The target was an RNA polymerase sigma-70 factor of expansion family 1 from Bacteroidales, possibly just one domain of it. The binding site was largely helical, with a hydrophobic patch (Phe136, Trp140, Ile168, Phe179, Met180, Ile183) accompanied by polar Arg139, His165, Ser169 and Lys172. Structures and binding effects alike were computed, not measured.

Target sequence: MKKQNDIESFISGNRETFESLYNSYVGKIFNYINSFIYDSDLAKDITQNTFLQLWDSRSNLDVNGNIEGYIYSIARNLLFREIRRLNIFKSYAIKVQETAKEEEESDIEENLSRDMIEQQILSLLAELPEARRRIFLMRWSKGLSNKEIAQELSISEKTVSTQIHRTISFLKSKMGSAFMIFISVSSINF

Starting binder, a 66-residue miniprotein: MSEAFLRDFIIVYIEENLDKFEGDLTEEERKEFDDLAKRAEKANKKELRRILGELIALSAAVKFRR

The predicted pose of the binder on its target:
Amino acid sequence: MKKQNDIESFISGNRETFESLYNSYVGKIFNYINSFIYDSDLAKDITQNTFLQLWDSRSNLDVNGNIEGYIYSIARNLLFREIRRLNIFKSYAIKVQETAKEEEESDIEENLSRDMIEQQILSLLAELPEARRRIFLMRWSKGLSNKEIAQELSISEKTVSTQIHRTISFLKSKMGSAFMIFISVSSINF
Amino acid sequence: MSEAFLRDFIIVYIEENLDKFEGDLTEEERKEFDDLAKRAEKANKKELRRILGELIALSAAVKFRR
């Protein structure tokens, strides 16, 4: 359901095309959202709101653009808004680990939950050579540019970039979805 | 989290998707990943958050298309 004529019809308000898009993507969108939220009723609500917003915003759609990617973008925005609102970041970390004991986390502040994930990151960084860990922390904690790090440590900017990227890959391999969720939620702040 | 770090994360994520899906990407999809990387190089923090959302959606769409 990706023909340009179908997209043009949808933008123009054709309900049949909308129903076809809905039927083609509703399962995929639900599965995407449900992979982050361990509450299927909430995932259903977010899925429905995704398609309501898709309909409401159809005039903003680029006829030559990626309709599928647009639908997922709406879903992602609504999902992460709900993650923030419900403070379920800690529940996501527990779900991703799949072996953590079920606990009520309602009286734990969001900042405490972030501290736990950051402690996991720091623990993993401790497995790396000190030089590699230092480069990553200068970027992650202080936001220093490649040039600034390279100058401070007397290494090339390419080395700085390569080491930071290797460390991001290492963290992704060790933490899986928890790292992606943490980055995504943290990017919404400020 | 710094703007510079978010940019690094996005670049790595794109590179890993290009490697992972290499033979399965259409020319259009590869161009979309490449365009996201180019946009990320000069994006401010607000734009980087938008790019991250688009990247996640694109990766999911590629993975789950049938």
């Amino acid at each position: 359901m990706k023909k340009q004529n179908d997209i043009e019809s949808f933008i123009s308000g054709n309900r049949e095309t909308f129903e076809s898009l809905y039927n083609s993507y509703v399962g995929k969108i639900f599965n995407y959202i449900n992979s982050f939220i361990y509450d299927s009723d909430l995932a259903k609500d977010i899925t429905q709101n995704t398609f309501l917003q898709l309909w409401d915003s159809r005039s903003n759609l680029d006829v030559n653009g990626n309709i599928e990617g647009y639908i997922y973008s709406i879903a992602r925005n609504l999902l992460f808004r709900e993650i923030r609102r419900l403070n379920i970041f800690k529940s996501y970390a527990i779900k991703v680990q799949e072996t953590a004991k079920e606990e009520e986390e309602s009286d734990i502040e969001e900042n405490l939950s972030r501290d736990m994930i950051e402690q996991q990151i720091l623990s993993l960084l401790a497995e790396l050579p000190e030089a590699r860990r230092r480069i990553f922390l200068m970027r992650w904690s202080k936001g220093l540019s490649n040039k600034e790090i390279a100058q401070e440590l007397s290494i090339s900017e390419k080395t700085v970039s390569t080491q930071i990227h290797r460390t991001i890959s290492f963290l992704k391999s060790k933490m899986g979805s928890a790292f992606m969720i943490f980055i995504s939620v943290s990017s919404i702040n400020f | 989290m710094s703007e510079a770090f978010l940019r690094d994360f996005i670049i790595v994520y794109i590179e890993e998707n290009l490697d992972k899906f290499e033979g399965d990407l259409t020319e259009e999809e590869r161009k979309e990943f490449d365009d996201l990387a180019k946009r990320a190089e000069k994006a401010n923090k607000k734009e980087l958050r938008r790019i991250l959302g688009e990247l996640i959606a694109l990766s999911a769409a590629v993975k789950f298309r049938r």

The binder's first helix laid Phe5, Phe9, Val12 and Tyr13 against the site, while Asp8 and Glu16 formed salt bridges to the target's Arg139 and Lys172. Its third helix reached target residues including Tyr32, Tyr72 and Ser187.

The first variant, D8S, L52T and I56D, was predicted to destabilize the complex severely. Asp8 had paired with the target's Arg139, Leu52 had rested on Ser184, and Ile56 on Tyr32 and Met180. No reliable pose emerged. Losing a salt bridge and placing a carboxylate against a nonpolar surface could both have contributed.

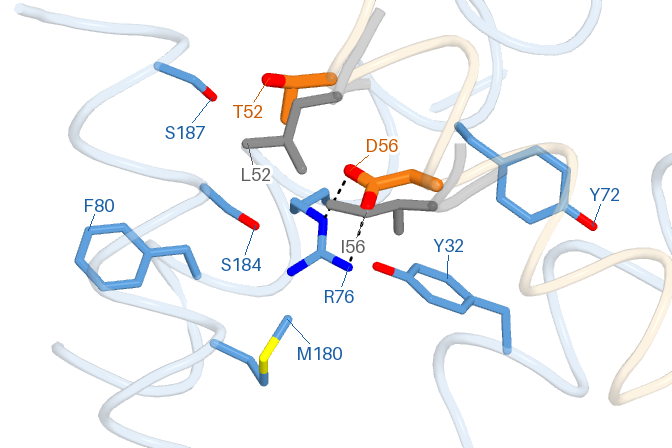
I56D and L52T near the target's Tyr32, Met180 and Ser184, with old side chains gray, new ones orange and target residues blue. These views use one predicted model apiece and draw its polar contacts as dashes; only those that persist from model to model count as bonds in the text.

With E15K and I56V, predicted affinity hardly moved, and the starting design remained the current lead. Glu15 had only grazed the target's His165, and lysine found no lasting partner. The pose shifted: the smaller Val56 kept Met180 but traded Tyr32 for Phe36, and the binder's Ala57 left Tyr72.

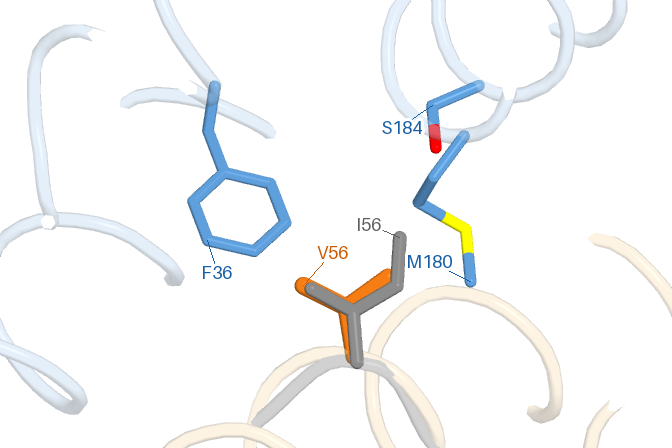
I56V by the target's Phe36 and Met180, with the old binder overlaid on the new pose.

Predicted binding was much weaker with M1R, F9W and F64W, and the model could not place the binder with confidence. Met1 had lain against the target's Ile183, Ser186 and Ser187, and Phe9 among Lys172, Phe179, Met180 and Ile183; Phe64 had no stable contact. A charge at position 1 or a bulkier ring at 9 may have fitted poorly.

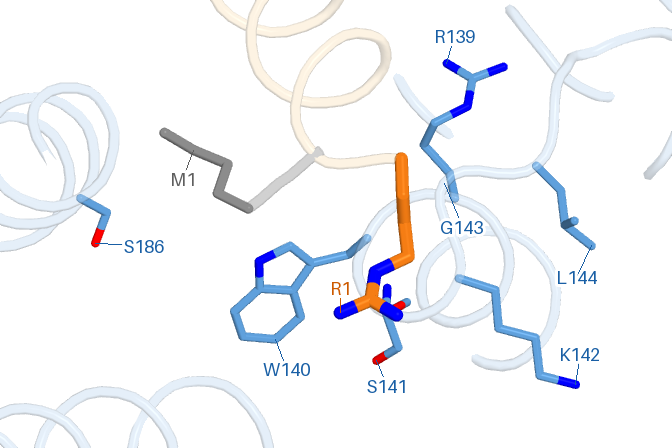
M1R near the target's Arg139, Trp140 and Ser186, overlaid on the earlier pose.

Y13F, E16D and L58V together performed about as well as the current lead in silico and were not kept. Phe13 held the target's Met180 but lost Lys172. The shorter Asp16 preserved the Lys172 salt bridge without the Ser169 hydrogen bond, and position 58 stayed off the interface. The binder's Ala60 also left Tyr32, so these lost contacts seemed dispensable here.

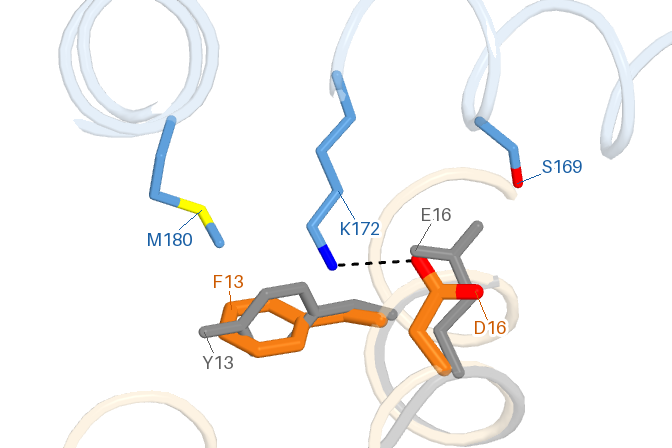
E16D and Y13F by the target's Ser169, Lys172 and Met180, with the old binder overlaid on the new pose.

Predicted affinity decreased with F5M, L52M and R66V, and the pose became uncertain. Phe5 had nestled among the target's Phe136, Arg139, Trp140, Ile168 and Ile183, where flexible methionine may be a poor substitute for a flat ring. Leu52, against Ser184, changed too, as did the noncontacting Arg66, so the cause was not isolated.

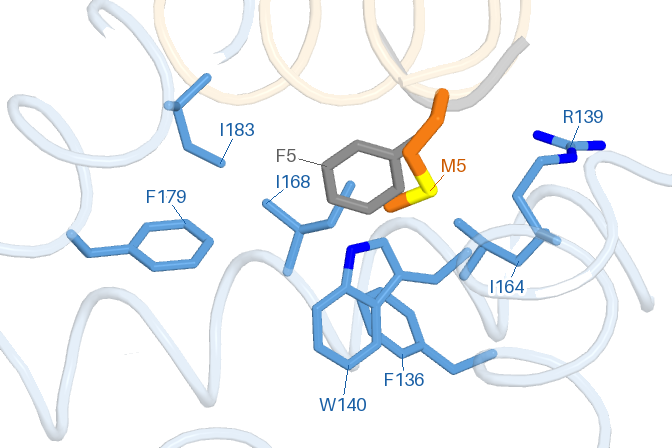
F5M among the target's Phe136, Trp140, Ile168 and Ile183.

The combination L55A, I56V and F64R was predicted to stabilize the complex and became the current lead. In a shifted pose, Val56 lay on the target's Tyr38 instead of Tyr32 and Met180, Arg64 brushed Ser40, and position 55 still had no steady partner. The binder's Ser2, Ala57 and Ala60 lost their contacts with Arg139, Tyr72 and Tyr32, respectively. Reseating the third helix may have helped, although I56V had brought no gain alongside E15K.

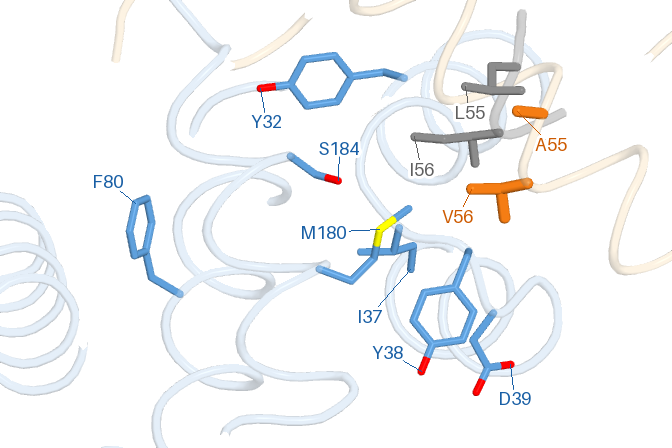
I56V and L55A near the target's Tyr32, Tyr38 and Met180.

F5K, E16L and G53Y greatly underperformed in silico, giving no dependable pose. Lysine brought a positive charge to Phe5's hydrophobic pocket beside the target's Arg139, and leucine could not reproduce Glu16's polar bonds to Ser169 and Lys172. Tyrosine added bulk where Gly53 had just skimmed Ser35. Any of these could have been costly.

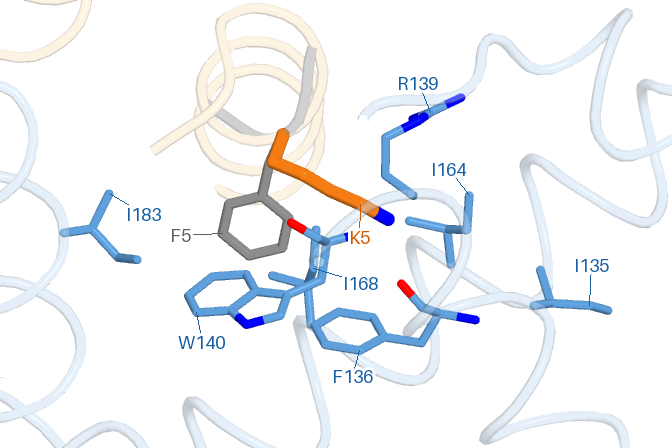
F5K among the target's Phe136, Arg139 and Trp140, overlaid on the earlier pose.

For V12A and R49L, predicted affinity fell sharply. Val12 had covered the target's His165 and Ile168, while Arg49 had leaned on Ser187 and hydrogen-bonded to its backbone. The variant had no trustworthy pose, but alanine would offer less packing surface, and leucine's side chain cannot donate that bond.

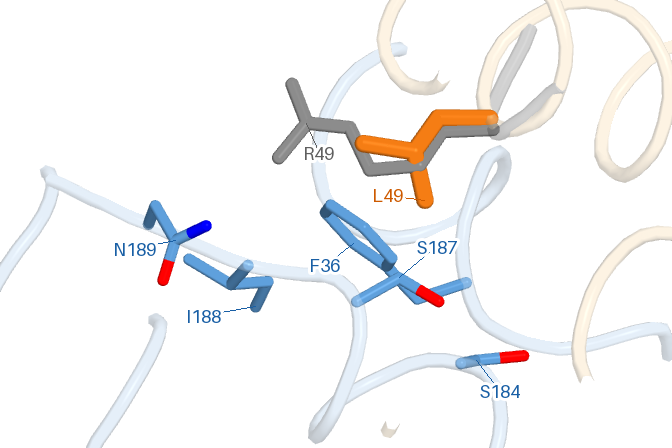
R49L near the target's Ser187 and Ile188, overlaid on the earlier pose.

D8M with K45T was predicted to destabilize the complex greatly, leaving the binder's placement unresolved. Lys45 had made only glancing contact with the target's Ser187, whereas Asp8 had paired with Arg139 and packed against Ile164 and His165. The lost carboxylate seemed the likelier cause.

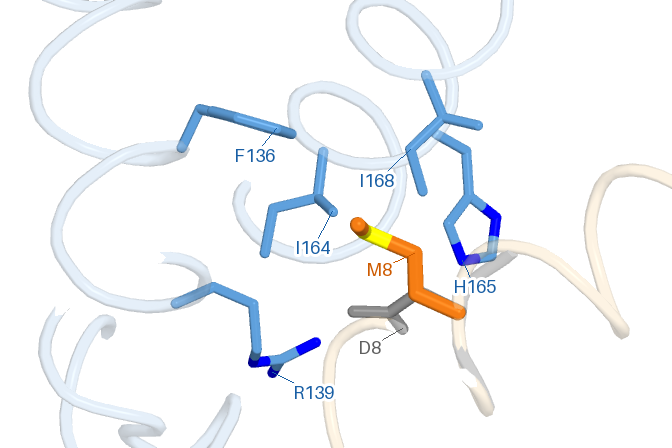
D8M by the target's Arg139, Ile164 and His165, overlaid on the earlier pose.

E15Q, L25I and A55L left predicted binding essentially unchanged and were not adopted. None of these positions held a steady target contact before or after. Restoring Leu55 at no apparent cost suggested that alanine there had not driven the earlier gain.

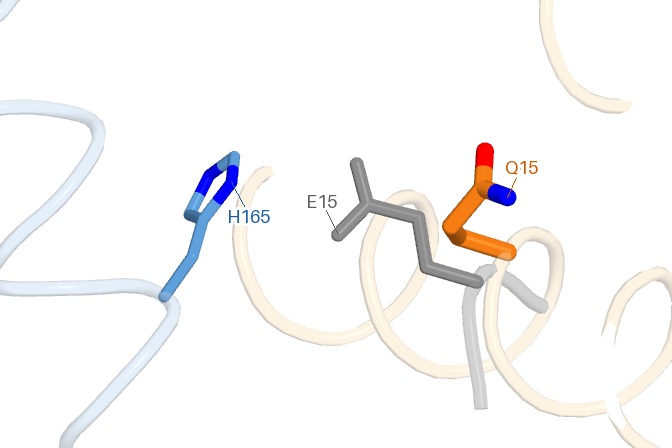
E15Q near the target's His165.

Predicted affinity increased with A60N and K63E, making this variant the current lead. Asn60 reached the target's Tyr38, which alanine had not, and the binder's Leu6 gained contact with Ser187. Position 63 stayed clear of the target. An amide suits the partly polar surface of a tyrosine, though the effects of the two changes could not be separated.

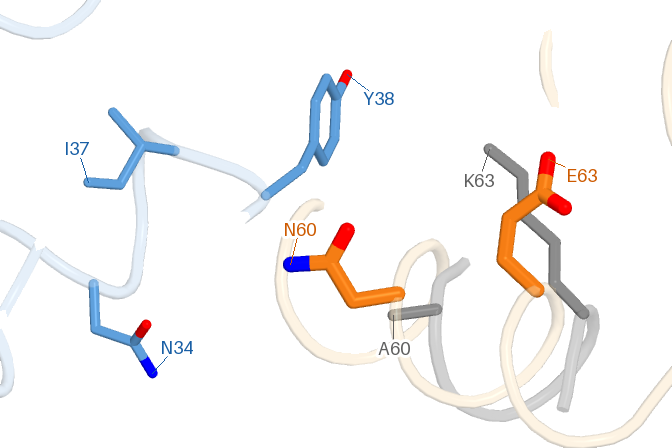
A60N and K63E, with the target's Asn34, Ile37 and Tyr38.

E15K, N17S and S59A outperformed the current lead in silico and were carried forward. None of these positions engaged the target steadily in either design, and the binder's Glu16 lost its packing against Lys172 while keeping the salt bridge. The contacts did not explain the gain.

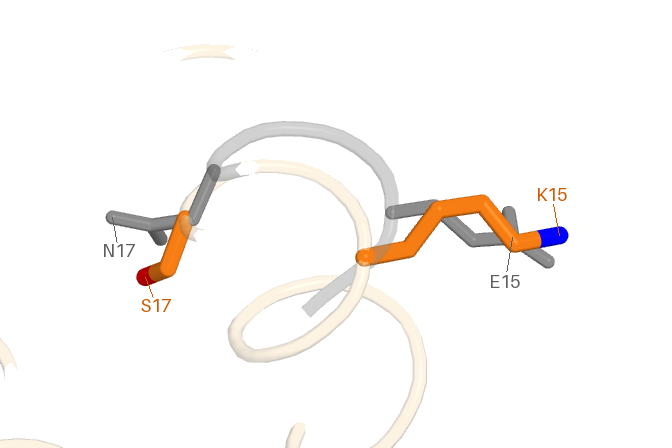
E15K and N17S, with no target residue close enough to be drawn.

With F9R, Y13F and R64S, predicted binding was far weaker and no convincing pose formed. Phe9 had been surrounded by the target's Ile168, Lys172, Phe179, Met180 and Ile183, an unfavorable setting for another positive charge. Tyr13 had touched Tyr38 and Met180, and Arg64 had no persistent partner. Since Y13F had been tolerated in an earlier background, F9R was the main suspect.

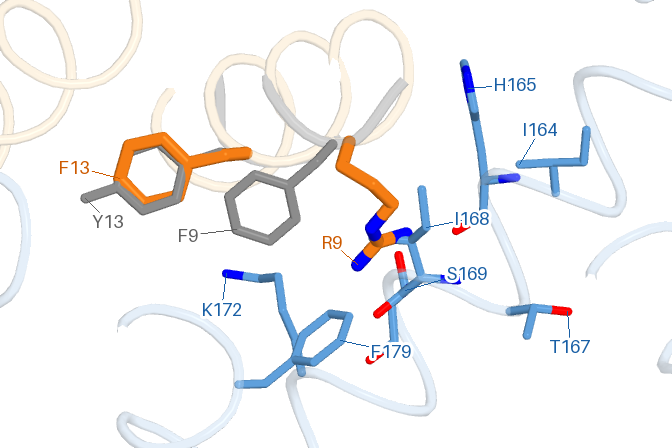
F9R and Y13F near the target's Ile168, Lys172 and Phe179, overlaid on the earlier pose.

D8S paired with E16D underperformed in silico. Ser8 hydrogen-bonded to the target's Arg139 but gave up the salt bridge, the packing on Ile164 and His165, and a hydrogen bond to His165. Asp16 retained both Ser169 and Lys172 and added its own His165 bond. Nearby, the binder's Ala4 moved from Arg139 to Gly143, and Ile11 left His165. With position 16 still well connected, the loss probably came from position 8.

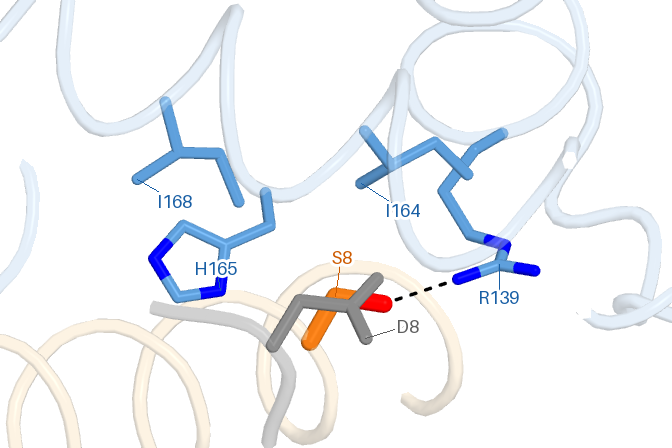
D8S by the target's Arg139, Ile164 and His165.

Predicted affinity dropped steeply with F5H and F9L, and the binding mode was undetermined. The two phenylalanines had shared the target's Ile168 and Ile183, with Phe5 also against Phe136 and Trp140, and Phe9 against Phe179 and Met180. Polar histidine and smaller, nonplanar leucine presumably filled this patch less well.

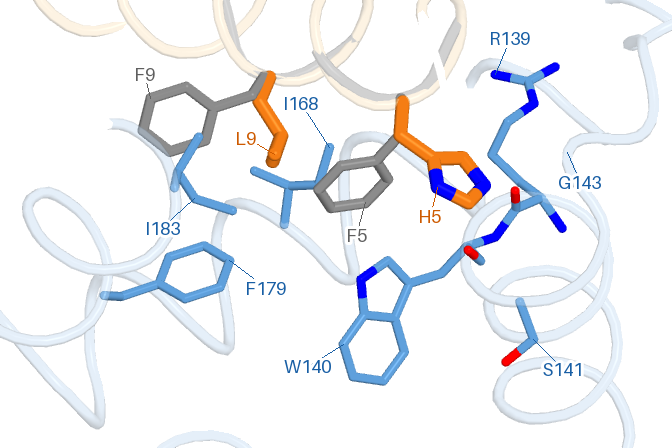
F9L and F5H near the target's Trp140, Ile168, Phe179 and Ile183, overlaid on the earlier pose.

F9Y, E16I and R64M were together predicted to destabilize the complex strongly, with no credible pose. Tyrosine added a hydroxyl to Phe9's mostly nonpolar pocket, and isoleucine removed Glu16's means of bonding to the target's Ser169 and Lys172. Arg64 had lacked a steady contact, so the other two changes seemed likelier causes.

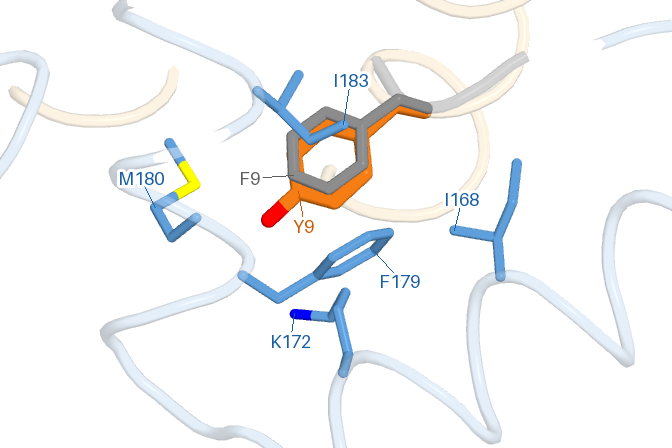
F9Y among the target's Ile168, Lys172, Phe179, Met180 and Ile183.

The best design overall carried L55A, I56V and F64R, then A60N and K63E, then E15K, N17S and S59A. Its predicted binding was far stronger than the starting design's, and its interface was modelled with confidence.

Final sequence: MSEAFLRDFIIVYIKESLDKFEGDLTEEERKEFDDLAKRAEKANKKELRRILGEAVALANAVERRR

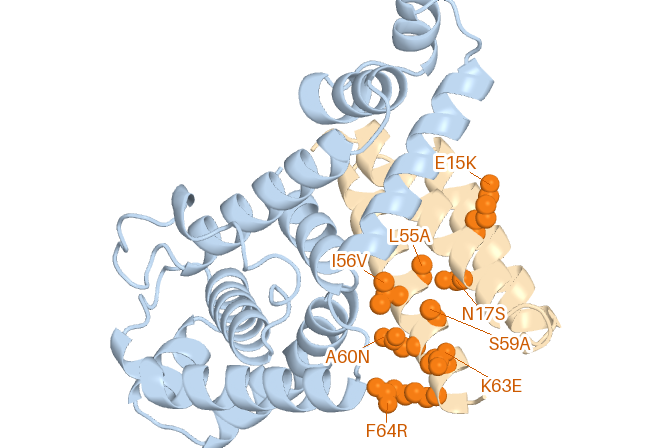
The final complex, with the target pale blue, the binder pale orange and the changed side chains as orange spheres.

The predictions favored a binder whose first helix carried the interface: Phe5 and Phe9 in the target's hydrophobic patch, Val12 over His165 and Ile168, and an aromatic residue at 13 against Met180. They also favored acidic side chains on either side, Asp8 for Arg139 and glutamate, or possibly aspartate, at 16 for Lys172. The third helix was more adaptable, ending with Arg49 on the target's Ser187 and Ile188, Val56 on Ser35, and Asn60 on Tyr38. Although the changes always came in groups, the predictions argued against replacing either phenylalanine, even conservatively, or removing either acidic charge, and possibly against a carboxylate at 56 or the loss of Met1, Val12 or Arg49.